# An antibody Fv against a DUF4333 domain of Mycobacteroides abscessus

Burying a nonpolar group in an interface is usually favorable, whereas burying a charge means giving up water that a partner must replace. The site studied here, on a DUF4333 domain-containing protein from *Mycobacteroides abscessus*, presents both kinds of group close together, across a helix, several strands and their loops.

Target sequence: MRTLPKEQAEMLAKQRIEDATGTKFDSLVCNGPLDAIVGATQRCVLIANGEKAGVTLTTTKIEGDKINFDAEVDDHRLPG

Starting Fv: VH: EVQLQQSGPELVKPGASVKVSCKASGYTSTFYFIYWVKQNHGESLEWIAYIFLLIDETFYNQKFQGKATVTLDKSSSTAFMHLNSLTSEDSAVYYCARKTFRHNFWGQGTLVTVSA VL: QAVVTQESALTTSPGETVTLTCRSSTGAITGKYNANWVQEKPDHLFSGLIGVFNKRYPGVPARFSGSLTGDKAVLTITGAQTEDEAIYFCALLHNNQVVFGGGTKLTVL

Here is the predicted structure of the unmutated complex.
């Protein structure tokens, strides 16, 4: 099954959230790769200033070799 | 559902200060952004400042540096904007907007009238 | 600093597709910009339409879509309805600064 590799998904998602907020973050760590199937999801954690926020990646469109996805940050911070 | 209630209208003289409040009520989410916006004469919008809660930082429009100060009382979920040294050019409706990455709620606005 | 330009007014008819544009004086609006769209209806009723990544906020009708086309941000209303008569503002976030456009007054006749 074709995927967006974990490390690439992390880098691209972090960059997109940084662009959307105008702010640099410490890290974004995903549980795994993102499947190249429209509607597939992956869970990740965004770390900013010692705080954690959940992030969901969702595959939205496949254009040849490009896997398009959305990155949505949870409405609530994660504990701990 | 979240409701944003802003403080009532202010009629003040030049040189005075005002403090506008924006209280969130209801339930469901922790906001990541709190924006303050000025609407001039019912038409154009100017951004004043925002608080980015995820990193606990505040960013101002340079035009409002020294004019506006924004703060948040997390215990009451109430944001405040203080405007100092008011002139007739500060007469406007002021809005707060609170958002997460997935939601964007606006307050009802606070009319500030500065009249000699 | 940056100036964000929108059409001052547009007129359309029910059922028509209308396109509103948003340009920045400081350069092309690319995927690195956070472009948001906000609707103002009578009595100063502000509602977010399009947020980050050109996504519609929950409850916003599917006829509203946001995109980046060429060097500008675009709001498209596919099949305009009479209740869409409103003022539409774009707002750009870049480098922790927000700039609103002048707003487009949409008339639906």
């Amino acid at each position: 099954m074709r995927t967006l590799p974990k490390e690439q998904a992390e880098m691209l998602a972090k960059q997109r959230i940084e662009d959307a907020t105008g702010t640099k973050f410490d890290s974004l760590v995903c549980n795994g790769p993102l499947d190249a199937i429209v509607g597939a999801t992956q869970r990740c954690v965004l770390i900013a200033n010692g705080e954690k926020a959940g992030v969901t990646l969702t595959t939205t469109k496949i254009e040849g070799d490009k896997i398009n996805f959305d990155a949505e940050v949870d409405d609530h911070r994660l504990p701990g | 559902e979240v409701q944003l209630q802003q403080s009532g209208p202010e009629l003040v003289k030049p040189g005075a200060s005002v403090k506008v409040s924006c209280k969130a009520s209801g339930y469901t989410s922790t906001f990541y952004f709190i924006y303050w916006v000025k609407q001039n004469h019912g038409e154009s919008l100017e951004w004043i400042a925002y608080i980015f809660l995820l990193i606990d930082e505040t960013f101002y429009n340079q035009k409002f540096q020294g004019k506006a100060t924004v703060t948040l009382d997390k215990s009451s979920s109430t944001a405040f904007m203080h405007l100092n040294s008011l002139t007739s050019e500060d007469s406007a409706v002021y809005y707060c907007a609170r958002k997460t990455f997935r939601h964007n709620f606006w307050g009802q606005g606070t009319l500030v009238t500065v009249s000699a | 600093q940056a100036v964000v330009t929108q059409e001052s007014a547009l007129t359309t008819s029910p059922g028509e597709t209308v396109t509103l544009t948003c340009r920045s004086s400081t350069g092309a609006i690319t995927g690195k910009y956070n472009a948001n769209w906000v609707q103002e209806k009578p009595d100063h009723l502000f509602s977010g339409l399009i947020g980050v990544f050109n996504k519609r906020y929950p409850g916003v009708p599917a006829r509203f879509s946001g995109s980046l086309t060429g060097d500008k941000a675009v709001l498209t209303i596919t099949g305009a309805q009479t209740e869409d008569e409103a003022i539409y503002f774009c707002a750009l976030l870049h480098n922790n600064q927000v700039v609103f456009g002048g707003g487009t007054k949409l008339t639906v006749l």

Residues are numbered sequentially along each chain, without an antibody numbering scheme. Every structure and every change in binding described here is computed, and none is measured. Each variant is compared with the parent sequence, meaning the best design up to that point.

## 1. Heavy-chain Y32R

The predicted effect of Y32R, in CDR-H1, is negative. The tyrosine only grazes target D75. Arginine might seem a natural partner for that carboxylate, but the variant has no reliably modelled binding geometry, so the cause remains uncertain. Y32 stays.

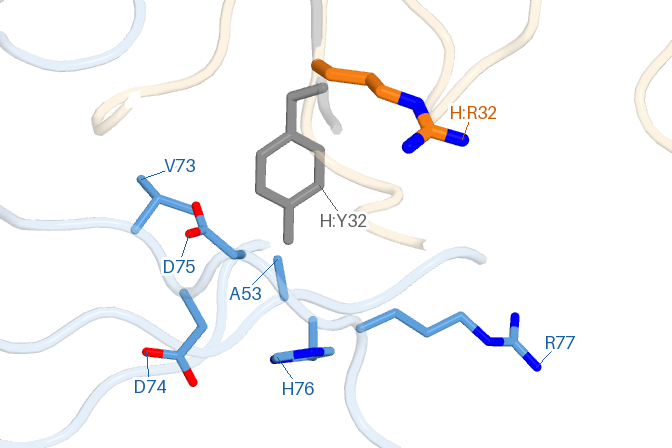
Heavy-chain Y32R near target D74, D75 and H76, with the old side chain gray, the new one orange and target residues blue. Here and below, any dashes link polar atoms that lie close in one sampled model; only those that persist from model to model count as bonds in the text.

## 2. Light-chain F53Y

With F53Y, in CDR-L2, predicted affinity increases. Phenylalanine rests against R16 and A20 of the target helix. Tyrosine keeps these contacts, reaches target D70 and A71, and hydrogen-bonds to the A71 backbone. The added hydroxyl plausibly ties the ring to the strand at no cost in packing. This variant becomes the parent sequence.

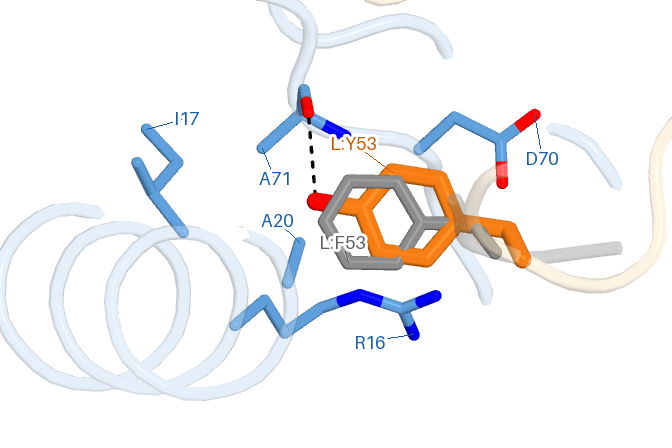
Light-chain F53Y among target R16, A20, D70 and A71.

## 3. Heavy-chain F101V

F101V, in CDR-H3, is predicted to destabilize the complex greatly. The phenyl ring spans helix and strand, touching target A20, T21, E72 and V73. Valine is probably too short to fill this space, although the variant cannot be placed on the target with confidence. F101 is retained.

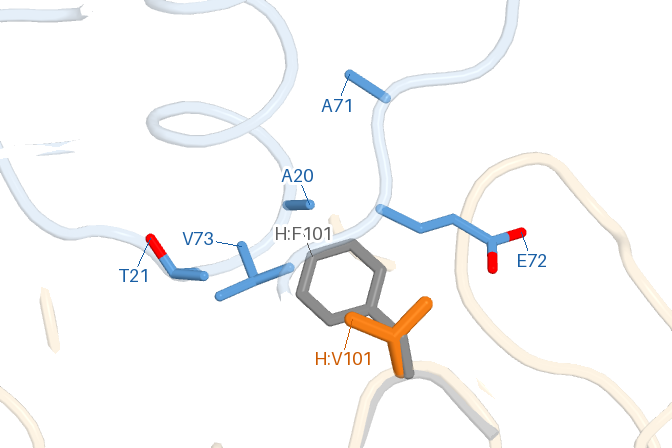
Heavy-chain F101V, laid onto the parent's pose, beside target A20, T21, E72 and V73.

## 4. Heavy-chain L54F

The replacement L54F, in CDR-H2, is predicted to stabilize the complex. Leucine touches target F25 and A53, while phenylalanine also covers L46, A48, E51 and K52. Heavy-chain F31 now settles against target T21, F25 and L46 as well. A larger shared hydrophobic patch appears to outweigh a few contacts lost elsewhere, and F54 is carried forward.

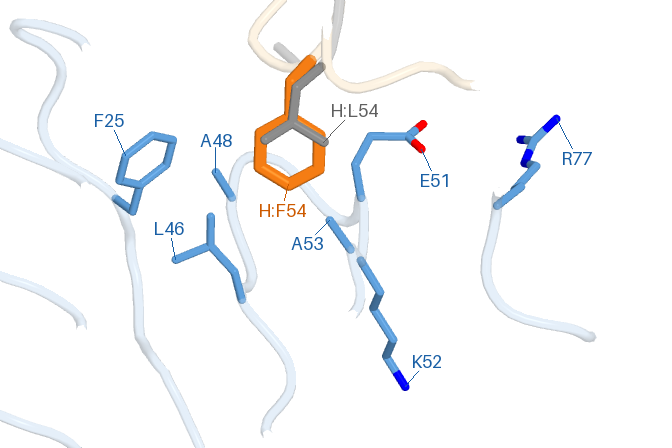
Heavy-chain L54F against target F25, L46, A48 and A53.

## 5. Light-chain Y53Q/K55I

Predicted affinity decreases with Y53Q/K55I, both in CDR-L2. Glutamine keeps contact with target R16 but gives up A20 and A71, including the backbone hydrogen bond. Isoleucine cannot reproduce the lysine's salt bridges to target D70 and E72, and finds no lasting contact. Either loss could be responsible, and neither replacement is kept.

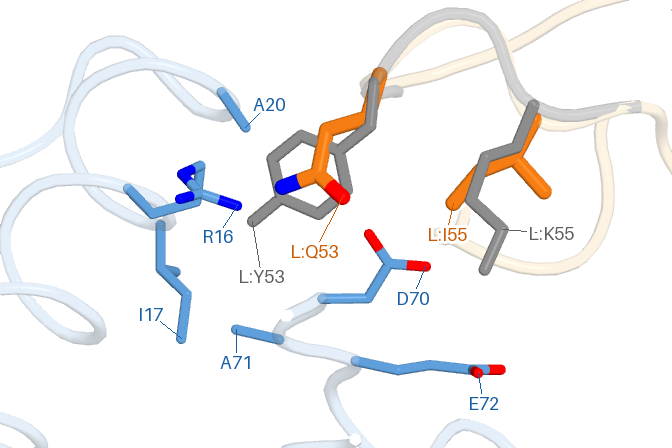
Light-chain Y53Q/K55I facing target R16, A20, D70, A71 and E72.

## 6. Heavy-chain S29G

S29G, in CDR-H1, leaves predicted affinity essentially unchanged. Serine skims target D74, D75 and H76, and glycine skims only H76. Such a marginal side chain seems to contribute little, and the parent sequence stands.

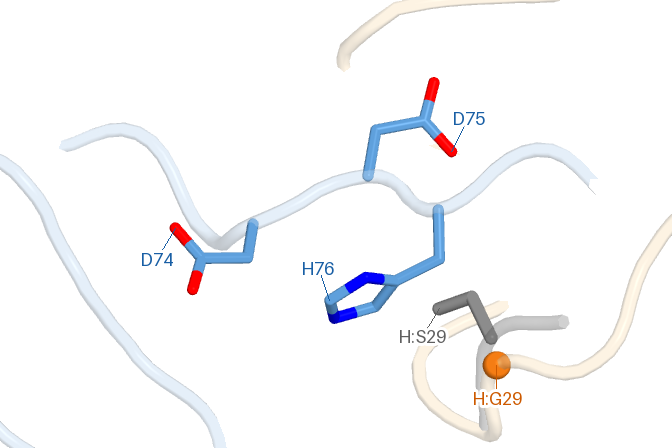
Heavy-chain S29G beside target D74, D75 and H76.

## 7. Heavy-chain T28D and light-chain N96H

Together, heavy-chain T28D and light-chain N96H have a positive predicted effect. In CDR-H1, threonine brushes target R77, and aspartate brushes D75 and H76 too. In CDR-L3, histidine preserves the asparagine's hydrogen bond to the target G22 backbone. These small differences do not explain the gain or assign it to either replacement. Both enter the parent sequence.

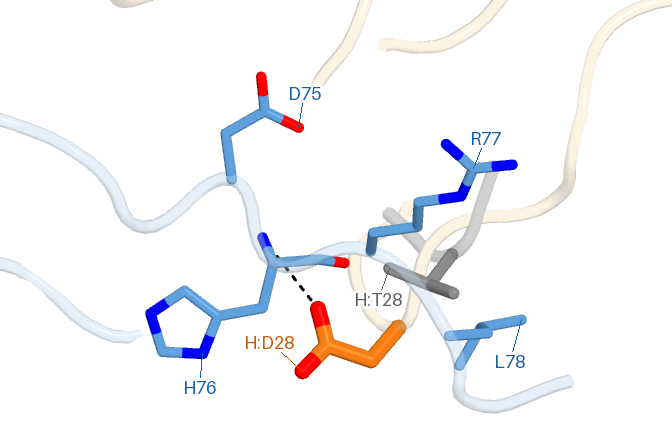
Heavy-chain T28D near target D75, H76 and R77.

## 8. Heavy-chain F52K and light-chain Y53W

For heavy-chain F52K with light-chain Y53W, predicted affinity decreases sharply. In CDR-H2, F52 lies against target T23 and F25. Lysine leaves F25 and hydrogen-bonds to T23 and the backbone of T21 and G22. Tryptophan adds contact with target I17 but loses the tyrosine's bond to A71.

The new hydrogen bonds may not repay the cost of desolvating a charge and surrendering aromatic packing, though the tryptophan could equally be at fault. The pair is discarded.

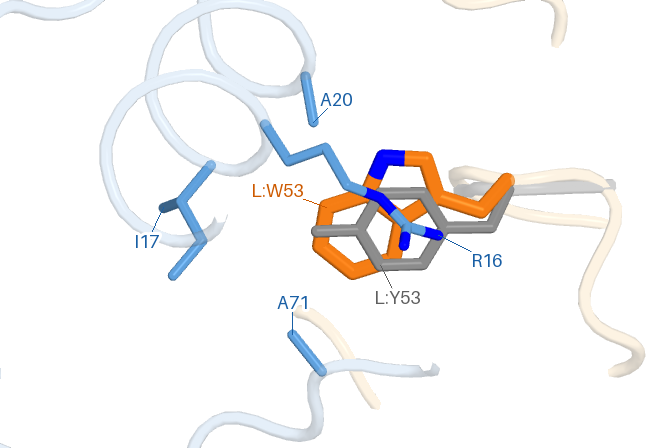
Light-chain Y53W against target R16, I17, A20 and A71.

## 9. Heavy-chain I34M and light-chain N34Q

The predicted effect of heavy-chain I34M with light-chain N34Q is about neutral. Neither isoleucine nor methionine engages the target from this CDR-H1 position. In CDR-L1, the longer amide moves its hydrogen bond from the backbone of target A20 to that of D19 and gains contact with T21, which light-chain L93 loses. The exchange looks even, and the parent sequence is unchanged.

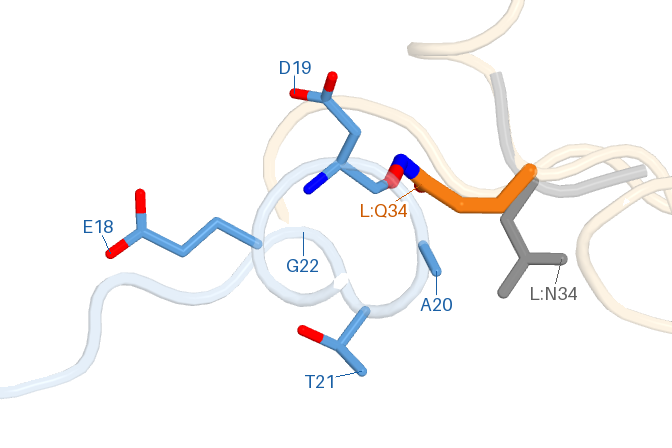
Light-chain N34Q beside target D19, A20 and T21.

## 10. Heavy-chain I55Y

I55Y, in CDR-H2, is predicted to destabilize the complex. Both residues pack against target T23 and F25, and tyrosine extends to A48 and N49. However, the hydrogen bond from the binder's backbone to target N49 disappears, and light-chain Y53 loses contact with target A20. The bulkier ring may disturb the seating of the Fv, and I55 remains.

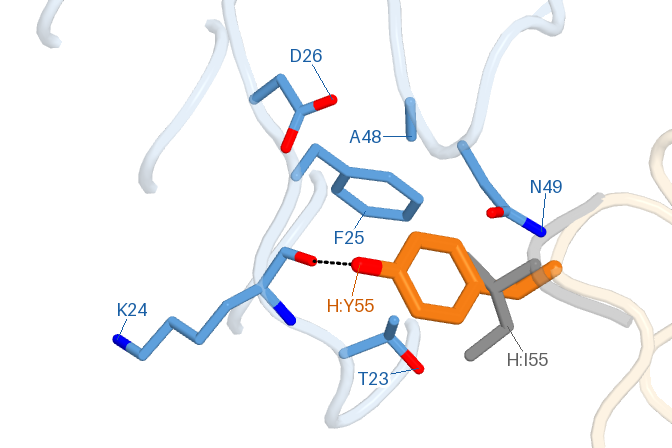
Heavy-chain I55Y near target T23, F25, A48 and N49.

## 11. Heavy-chain F31L/F54Y

The predicted effect of F31L/F54Y, in CDR-H1 and CDR-H2, is strongly negative. F31 occupies a largely nonpolar surface formed by target T21, F25, L46, A53 and V73. Leucine keeps only A53 and shifts toward the target's D75–R77 loop. Y54 retains the packing of F54 and adds hydrogen bonds, including to the backbone of target L46, I47, E51 and A53.

The vacated surface, the burial of a hydroxyl, or both may account for the penalty. Both phenylalanines stay.

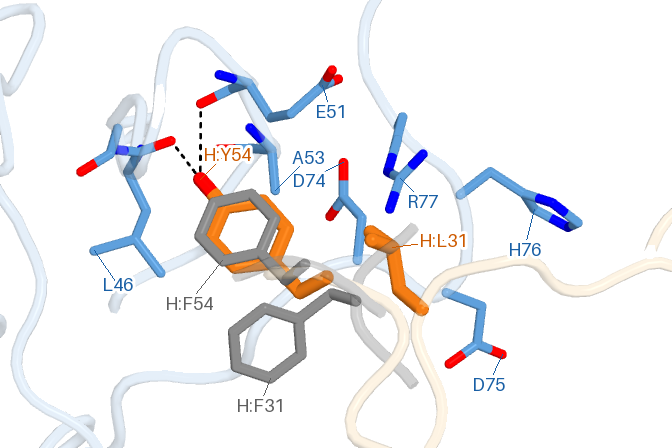
Heavy-chain F31L/F54Y with target L46, I47, E51, A53 and the D74–R77 loop.

## 12. Heavy-chain D28T and light-chain K32G

Predicted affinity holds about level with heavy-chain D28T and light-chain K32G. The restored threonine grazes only target R77, while neighboring heavy-chain S29 picks up a hydrogen bond to the target D75 backbone. In CDR-L1, glycine is as marginal to target D19 as lysine is. Neither charge seems essential, although opposing effects could cancel. The variant is not adopted.

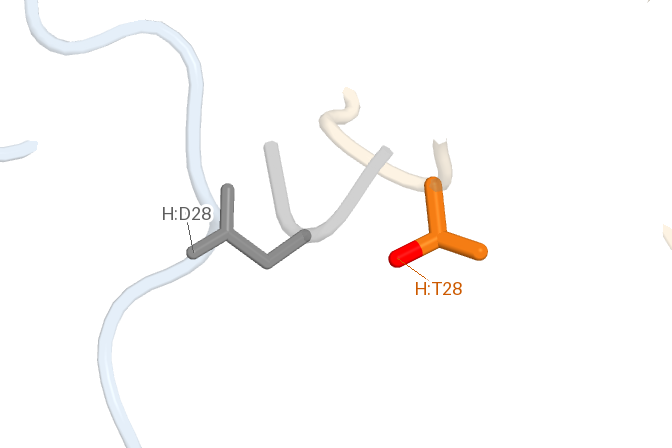
Heavy-chain D28T, with the parent laid onto the new pose and no target residue close enough to draw.

## 13. Light-chain A28D

A28D, in CDR-L1, is predicted to make no appreciable difference. Neither side chain holds a contact with the target, so the carboxylate presumably stays in water. Small adjustments elsewhere bring no net benefit, and A28 is kept.

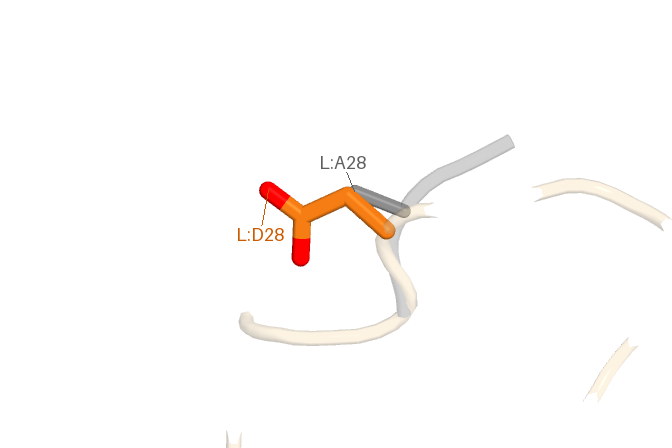
Light-chain A28D, with no target residue close enough to draw.

## 14. Light-chain K55F

With K55F, in CDR-L2, predicted affinity decreases steeply. The salt bridges to target D70 and E72 vanish, and the ring finds no stable partner. Light-chain Y53 also shifts its hydrogen bond from the target A71 backbone to that of R16.

Together with variant 5, this suggests that the acidic pair needs a countercharge. The milder penalty there implies that the ring's bulk or its neighbors also matter. K55 stays.

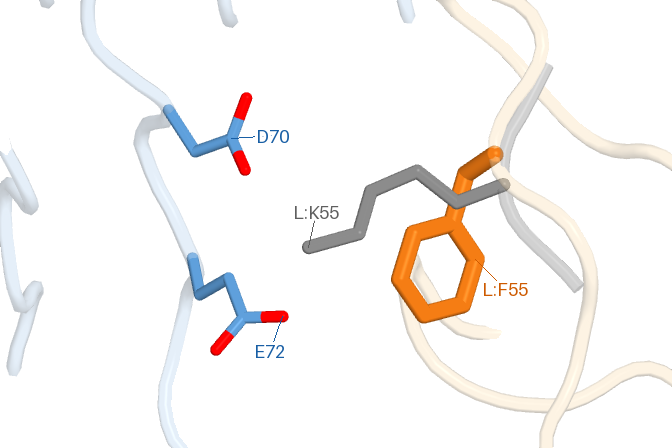
Light-chain K55F opposite target D70 and E72.

## 15. Heavy-chain F31N

F31N, in CDR-H1, has a negative predicted effect. Asparagine abandons the phenylalanine's surface around target F25, L46 and V73, and instead hydrogen-bonds to the backbone of D74, D75 and H76. Leucine moves the same way in variant 11. Bonds to this loop, which water can also supply, seem a poor substitute for aromatic burial. F31 is retained.

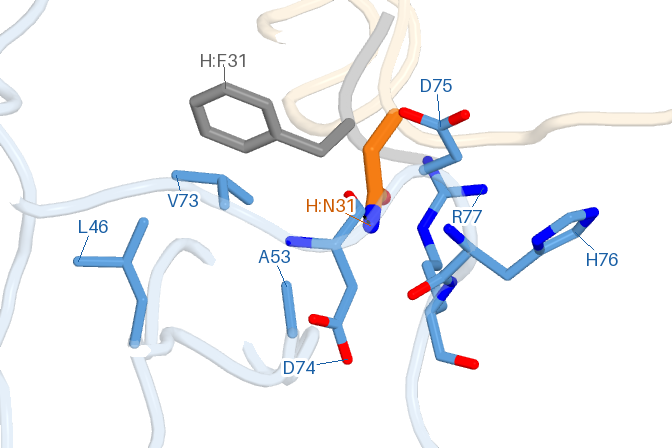
Heavy-chain F31N between target L46, A53 and V73 and the D74–R77 loop.

## The resulting design and the demands of the site

The best design is variant 7, carrying heavy-chain T28D/L54F and light-chain F53Y/N96H. Its predicted affinity is far higher than that of the starting Fv, and its interface is modelled with confidence.

Final Fv: VH: EVQLQQSGPELVKPGASVKVSCKASGYDSTFYFIYWVKQNHGESLEWIAYIFLFIDETFYNQKFQGKATVTLDKSSSTAFMHLNSLTSEDSAVYYCARKTFRHNFWGQGTLVTVSA VL: QAVVTQESALTTSPGETVTLTCRSSTGAITGKYNANWVQEKPDHLFSGLIGVYNKRYPGVPARFSGSLTGDKAVLTITGAQTEDEAIYFCALLHNHQVVFGGGTKLTVL

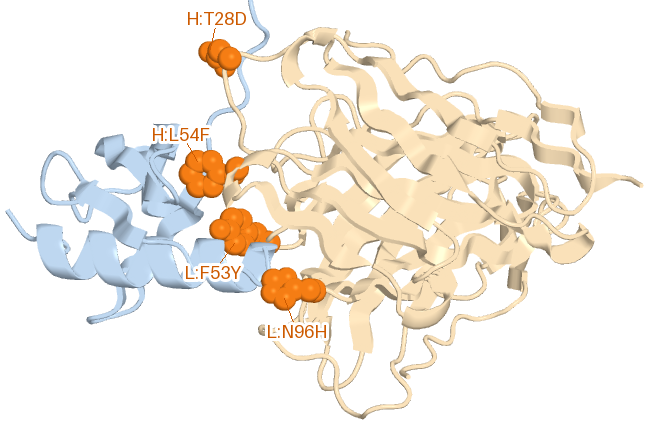
The final complex, with the target pale blue, the binder pale orange and side chains that differ from the start as orange spheres.

The predictions favor an aromatic core. Heavy-chain F31 and F54 cover the target's F25, L46 and A53 patch, flanked by heavy-chain F52 and the more compact I55, while heavy-chain F101 lies between the target helix and V73. Beside this core they favor a ring with a hydroxyl at light-chain position 53, where tyrosine reaches the target A71 backbone.

The target's acidic edge is best met by positive charge already within reach. Light-chain K55 pairs with target D70 and E72, and heavy-chain R102 and R98, neither varied here, pair with E72 and D75 respectively. Peripheral positions such as heavy-chain 29 and light-chain 28 appear tolerant.

The predictions disfavor shrinking the core rings, putting a nonpolar group at light-chain 55, a bulky ring at heavy-chain 55 or arginine at heavy-chain 32, and trading hydrophobic packing for extra hydrogen bonds.